The target is the antitoxin HicB from Rothia, possibly a single domain of it.

Target sequence: MSIPREKLYTYRVEWSEEDQEFVGTVAEFPSLSCLADSSLDALSGIQQVVLQAIDILEEEGKPVPEP

Starting nanobody, numbered sequentially rather than by an antibody scheme: QVQLQESGGGLVQAGGSLRLSCAASGRTFIIYYMGWYRQAPGKEREFVATISRRGSTNYADSVKGRFTISRDNAKNTVYLQMNSLKPEDTAVYYCAAGQSLSGDPSDPDGLLWFYWGQGTQVTVSS

Predicted structure:
């Protein structure tokens, strides 16, 4: 498999009635999210958050979730 | 691409006050937590305070009752009001921004700091 691991994760974008914003989430990191005014920004934002989380975890020698 | 810019550091006498600011710019909508750390010469960087997007705060025991963290979400800016300053508060203060991996803001191992500022010097003279 040559596809980067984070591209295989399960992303979701939903409207949050409580926040009145779109929320991007990722199944493999349940506590991470991204709130944005558009679905596209919520999706791109959560993908950016995941990449940065992976970088930090790998630098610290901590496990990165499998998809 | 988020940049953090600290300001407000300086020299102050013991017992005095300072207010630090940290402005975030760029794709700031991915930032949920902001916080302050400090590093004195020859010591490791230590936690000072954090604040969540919704205003929940956490403080190091050494600063509780003296320091107050706050944020202005419209300006993407976090503040640290430092009162009753002591010489041991002398350090470079760093702003940080990120999210919580665990969902528990009191768990320092669960905080993921994506971005750091350049630091601002605070010197407290006796």

Every structure and effect reported here comes from a computer model's assessment of the interface, not from measurement.

The model estimates that L111F diminishes binding. Binder L111 lies in CDR3 and has no steady contact with the target, and with phenylalanine there the complex cannot be placed reliably. No lost contact explains the result, though the larger ring may disturb the shape of the loop. The starting design remains the parent sequence, on which the next variant is built.

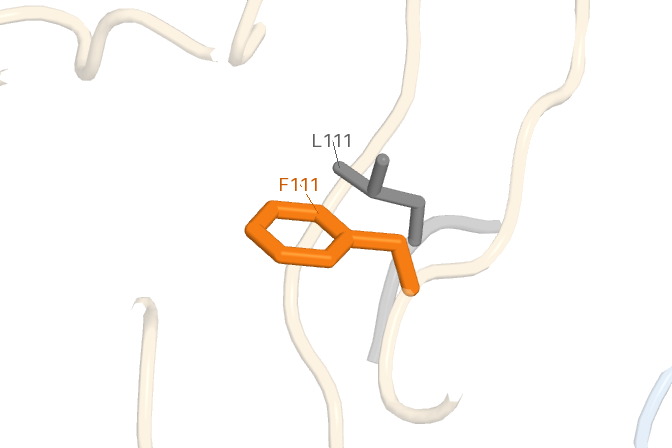
L111F has no target residue near enough to draw; close-ups show the old side chain in gray, the new one in orange and target residues in blue. Each close-up shows one of several predicted models, with close polar atoms joined by dashes; the description keeps to bonds found in a majority of the models.

Bearing the S100I mutation, the binder is predicted to bind less strongly. S100, in CDR3, only grazes target S31 and L32, and the isoleucine variant has no dependable modelled arrangement. A bulky, branched side chain may be hard to fit beside this target loop, so the parent sequence keeps serine.

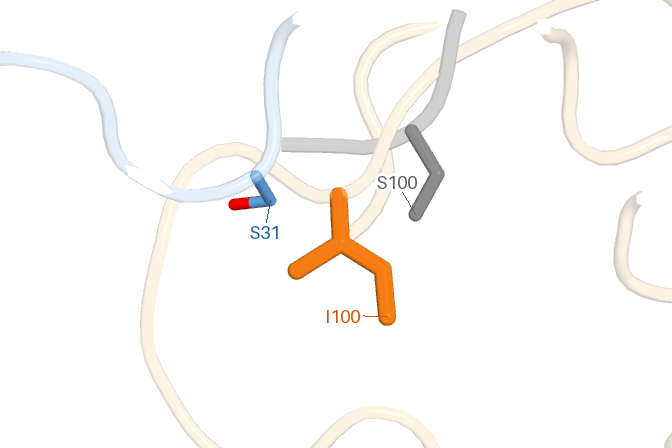
S100I is shown beside target S31.

The S102Q variant's predicted grip on the target is far looser than before. In the parent sequence, CDR3 residue S102 hydrogen bonds through its backbone to target S31. The variant's placement is too uncertain to say whether that bond survives, but a longer side chain could hinder the close approach it needs. The mutation is dropped.

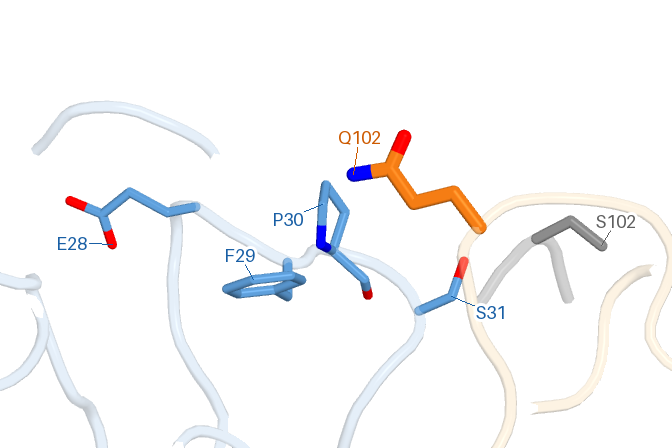
S102Q is laid onto the parent's pose, with target E28, F29, P30 and S31.

Following I30T, computed binding to the target is reduced. Binder I30, in CDR1, rests against G45, Q48 and V49 on a target helix, where the glycine leaves room for a nonpolar side chain to come close. Threonine keeps the branching but is shorter and more polar, so it probably covers this patch less well. The model finds no convincing pose, and I30 stays.

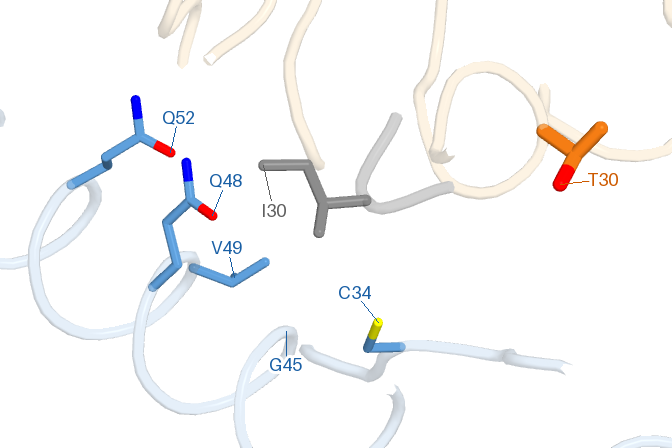
I30T is overlaid on the parent's pose, with target C34, G45, Q48, V49 and Q52.

The modelled grip of the I30S variant loosens sharply. Serine removes most of the hydrocarbon that binder I30 lays against target G45, Q48 and V49, and again no reliable complex emerges. That serine costs more than threonine suggests that nonpolar bulk matters at this position. The parent sequence is unchanged.

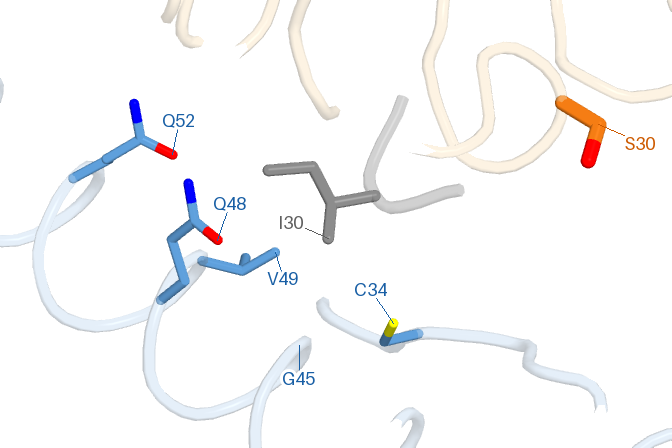
I30S is placed on the parent's pose among target C34, G45, Q48, V49 and Q52.

When F114I is applied, binding is expected to weaken. The ring of F114, in CDR3, lies across target V49, Q52 and I56, a largely nonpolar stretch spanning successive helical turns. Isoleucine is also hydrophobic but may lack the reach to cover it, although the variant's own contacts cannot be read with confidence. F114 is retained.

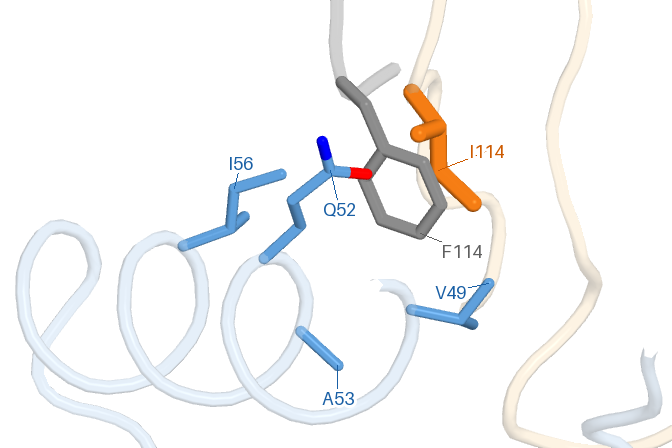
F114I is shown against target V49, Q52, A53 and I56.

The model estimates that F114L diminishes binding. Leucine branches farther from the backbone than isoleucine, yet it too gives no trustworthy pose to compare with the ring's packing on target V49, Q52 and I56. Together the two variants suggest that hydrophobicity alone is not enough and that a broad, flat side chain suits this surface. The parent sequence keeps F114.

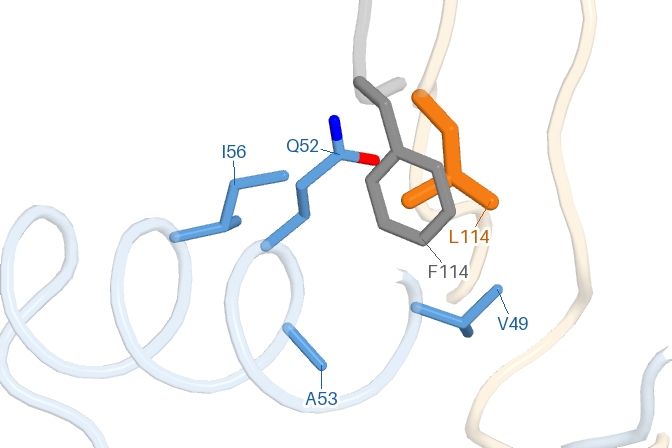
F114L appears with target V49, Q52, A53 and I56.

Bearing the P108E mutation, the binder is predicted to bind more strongly. Neither proline nor glutamate at this CDR3 position touches the target consistently. Elsewhere, binder I30 loses its packing on target Q48, and binder R53 loses its salt bridge to target E21, so the contacts do not explain the gain. Releasing proline's backbone constraint or adding a negative charge might help indirectly. P108E enters the parent sequence.

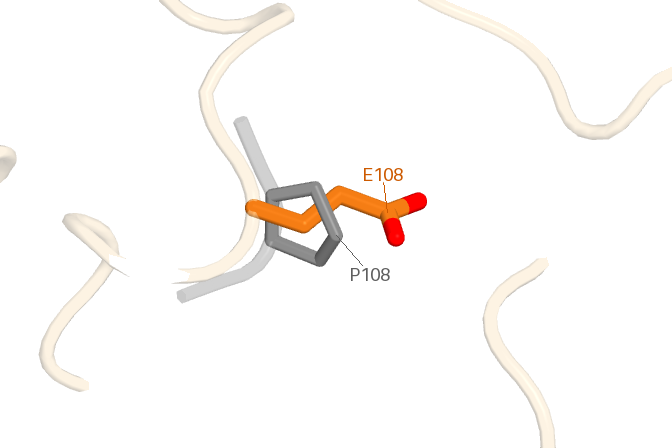
P108E is shown with no target residue close enough to draw.

The L101E variant's predicted grip is tighter than before. L101, in CDR3, packs against target F29 and makes a backbone hydrogen bond to target S31; glutamate trades these for a salt bridge with target K62. Binder I30 and R53 also recover their contacts with target Q48 and E21, respectively, and binder Y32 gains packing on target L35. The benefit could come from the charge pair, from these wider adjustments or from both. The parent sequence now carries L101E/P108E.

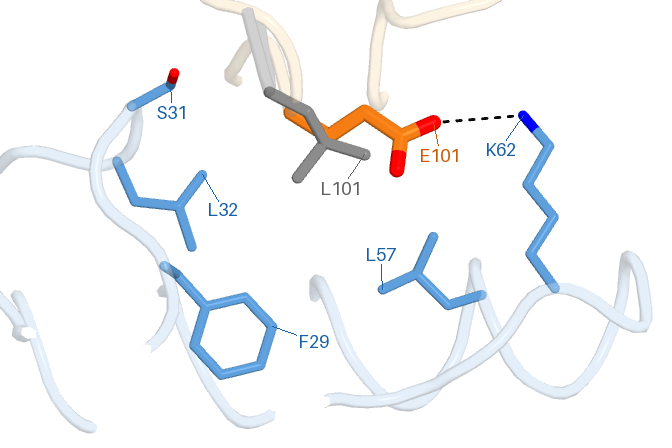
L101E is shown with target F29, S31, L32, L57 and K62.

Following S102K, modelled binding is greatly reduced. Binder S102 holds its backbone hydrogen bond to target S31 in the parent sequence, whereas the lysine variant cannot be positioned with any certainty. Neutral glutamine is also costly here, which points to side-chain length more than to charge alone. Serine stays.

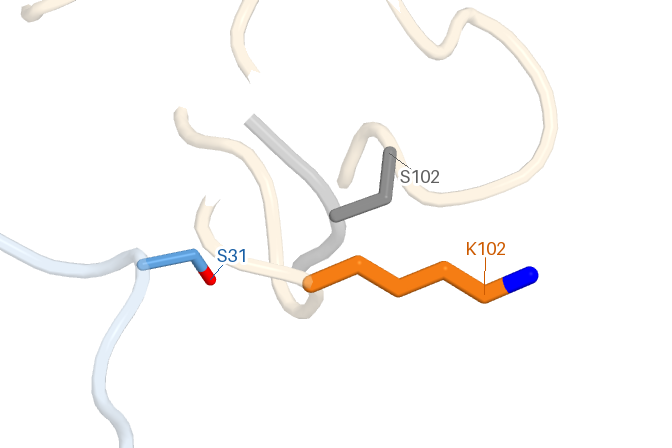
S102K appears next to target S31.

The computed grip of the F29Y variant tightens. Binder F29, in CDR1, sits against target C34, A36, D41 and G45, and tyrosine contacts the same residues. The ring's packing is therefore preserved, and the added hydroxyl may suit the partly polar surroundings near target D41, although no new hydrogen bond is seen. The parent sequence becomes F29Y/L101E/P108E.

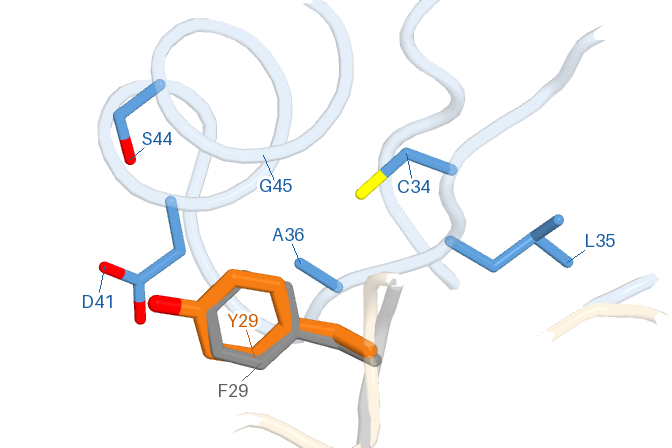
Binder mutation F29Y is shown with target C34, L35, A36, D41, S44 and G45.

When S102Q is applied to this newer parent sequence, binding is expected to weaken. This time the complex can be interpreted, and binder Q102 keeps the backbone hydrogen bond to target S31 that serine makes. Losing that bond is thus not the explanation here. The penalty is milder than in the starting design, but it again suggests that a small residue fits this part of CDR3 better, and S102 is kept.

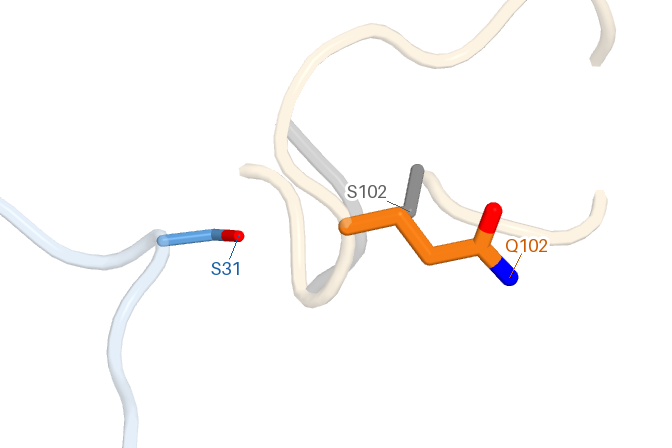
S102Q is drawn alongside target S31.

The model estimates that Q99A diminishes binding. Q99, in CDR3, packs against target L32 and V49 while hydrogen bonding to the backbone of target S33. Alanine only brushes L32 and V49 and has no amide to form the bond; binder I30 also loses its packing on target V49. Glutamine appears to tie a target loop and helix into one binding surface, and it stays in the parent sequence.

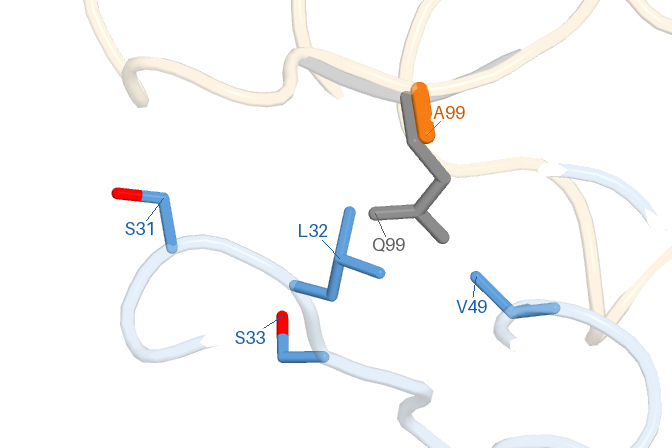
Q99A is shown with target S31, L32, S33 and V49.

Bearing the E101Y mutation, the binder has about the same predicted binding strength. The salt bridge from binder E101 to target K62 gives way to tyrosine packing against target L57. A nonpolar contact seems able to make up for the charged one, suggesting that this position has more than one useful partner. With no clear gain, the parent sequence keeps E101.

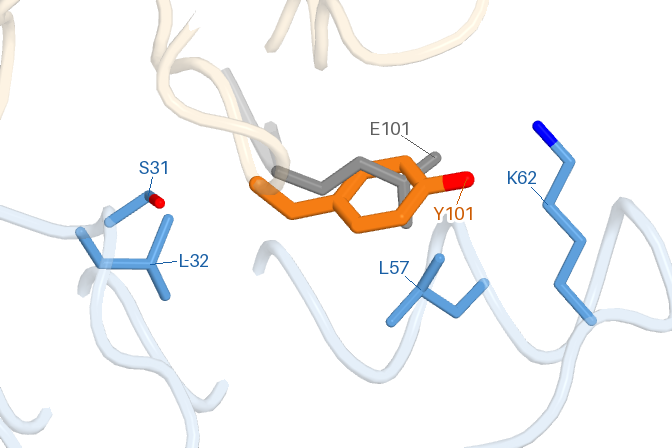
E101Y appears among target S31, L32, L57 and K62.

The S100R variant's modelled grip is much looser than before. Like serine, arginine only skims target S31 and L32, so its extra length adds no real contact. Meanwhile, the backbone hydrogen bond from binder D109 to target K62 disappears. The large, positive side chain may shift CDR3 out of a favorable shape, and the mutation is discarded.

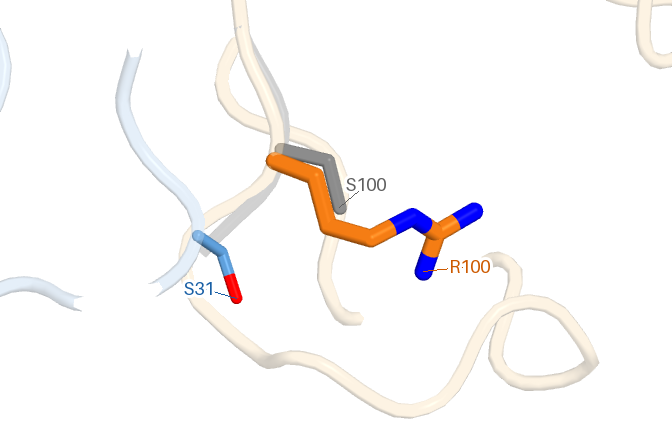
S100R is shown near target S31.

Following S100P, predicted binding is greatly reduced. Where binder S100 hardly meets the target, proline packs against target S31 and forms a backbone hydrogen bond with it, and binder Y115 gains packing on target Q52. However, the bond from binder D109 to target K62 is again lost. Proline restricts the backbone and removes its NH group, which may cost the loop more than the added contacts return. S100 remains.

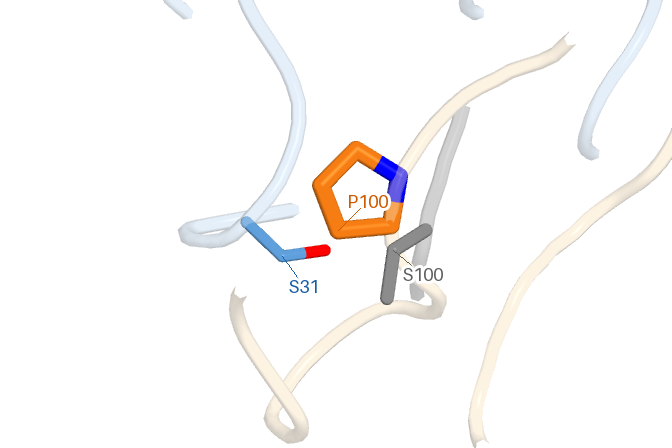
S100P is drawn with target S31.

The computed grip of the E101L variant tightens. This reversion gives up the salt bridge to target K62, along with binder D109's backbone bond to that lysine, and restores packing on target F29 and the backbone hydrogen bond to target S31. Losing the D109 bond is evidently tolerable, so that loss alone is unlikely to explain S100R and S100P.

The order of leucine and glutamate is now the reverse of the earlier comparison, and F29Y is the only other sequence change since then. The preference may depend on that background or reflect variability in the prediction; the contacts do not settle it. The parent sequence becomes F29Y/P108E.

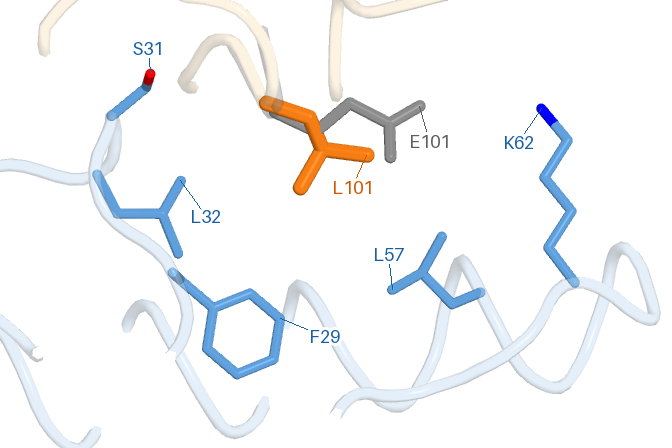
E101L is shown with target F29, S31, L32, L57 and K62.

When Y29K is applied, binding is expected to weaken. Binder Y29 covers target C34, A36, D41 and G45, whereas lysine forms salt bridges with target E21 and D37 and leans on L35. Binder R54 gains a salt bridge to target E18, but binder Y32 loses its packing on target S33 and L35. The new charge pairs apparently do not repay the lost aromatic packing, perhaps because water competes well for exposed charges. Y29 is kept.

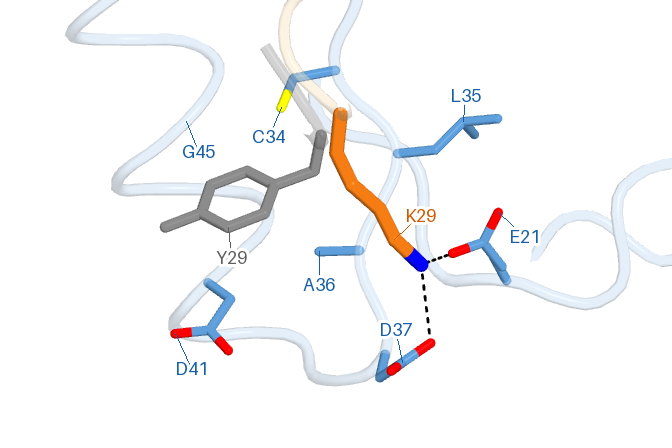
Y29K appears with target E21, C34, L35, A36, D37, D41 and G45.

The model estimates that R27Q leaves binding about the same. R27, in CDR1, hydrogen bonds to target S44 and Q48 in the starting design, but in the current parent sequence it only grazes S44, G45 and Q48. Glutamine makes no lasting contact. The arginine seems to contribute little by this stage, and with nothing gained the mutation is not carried forward.

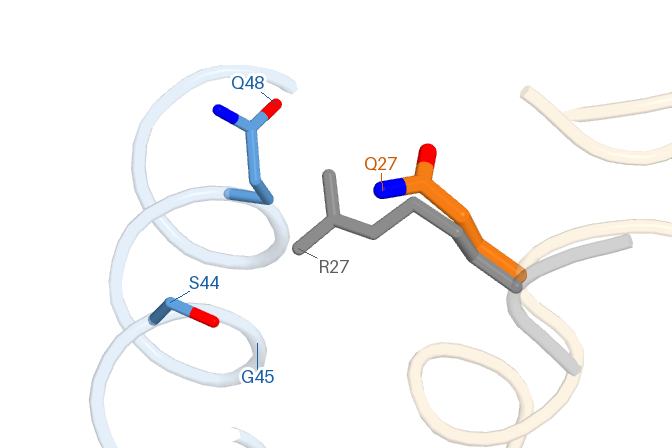
R27Q is shown with target S44, G45 and Q48.

The best design overall is F29Y/P108E. Its predicted binding is far better than that of the starting nanobody, and its interface is modelled with confidence.

Final sequence: QVQLQESGGGLVQAGGSLRLSCAASGRTYIIYYMGWYRQAPGKEREFVATISRRGSTNYADSVKGRFTISRDNAKNTVYLQMNSLKPEDTAVYYCAAGQSLSGDPSDEDGLLWFYWGQGTQVTVSS

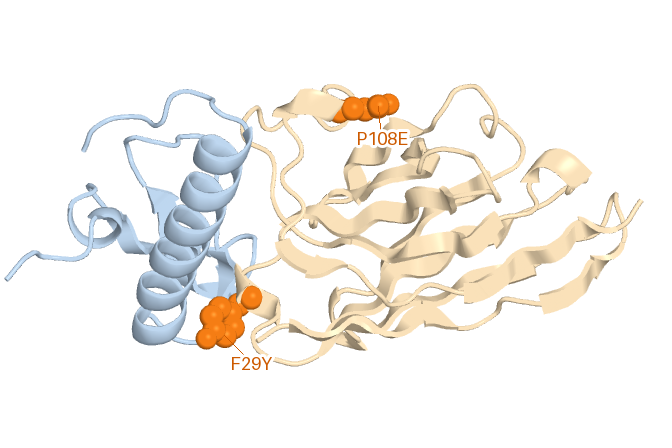
The final complex has the target in pale blue and the binder in pale orange, with the side chains changed by F29Y/P108E as orange spheres.

For this target, the predictions favor aromatic and nonpolar side chains over the helical face from G45 to I56 and the neighboring stretch from S33 to A36. In the binder's CDR1, position 29 does best with a ring, tyrosine ahead of phenylalanine, and position 30 with isoleucine against target G45 and V49. In CDR3, F114 suits target V49, Q52, A53 and I56 better than leucine or isoleucine does, and Q99 supplies both packing and a hydrogen bond to the backbone of target S33.

Other binder residues support the modelled interface but are untested by mutation. Y32 rests on target S33 and L35, L112 on target A53 and I56, and Y115 hydrogen bonds to target Q52. In CDR2, R53 and R54 pair with the acidic target residues E21 and D19.

Beside target S31, the predictions favor small serines at binder positions 100 and 102. Position 101 is more permissive, with leucine preferred alongside binder Y29, and position 27 accepts arginine or glutamine. Glutamate is favored over proline at 108 despite making no steady contact. The changes to avoid, by these predictions, are bulky residues or proline at 100, long side chains at 102, small polar residues at 30, alanine at 99, phenylalanine at 111, and loss of the ring at 29 or 114, even where the replacement brings new salt bridges.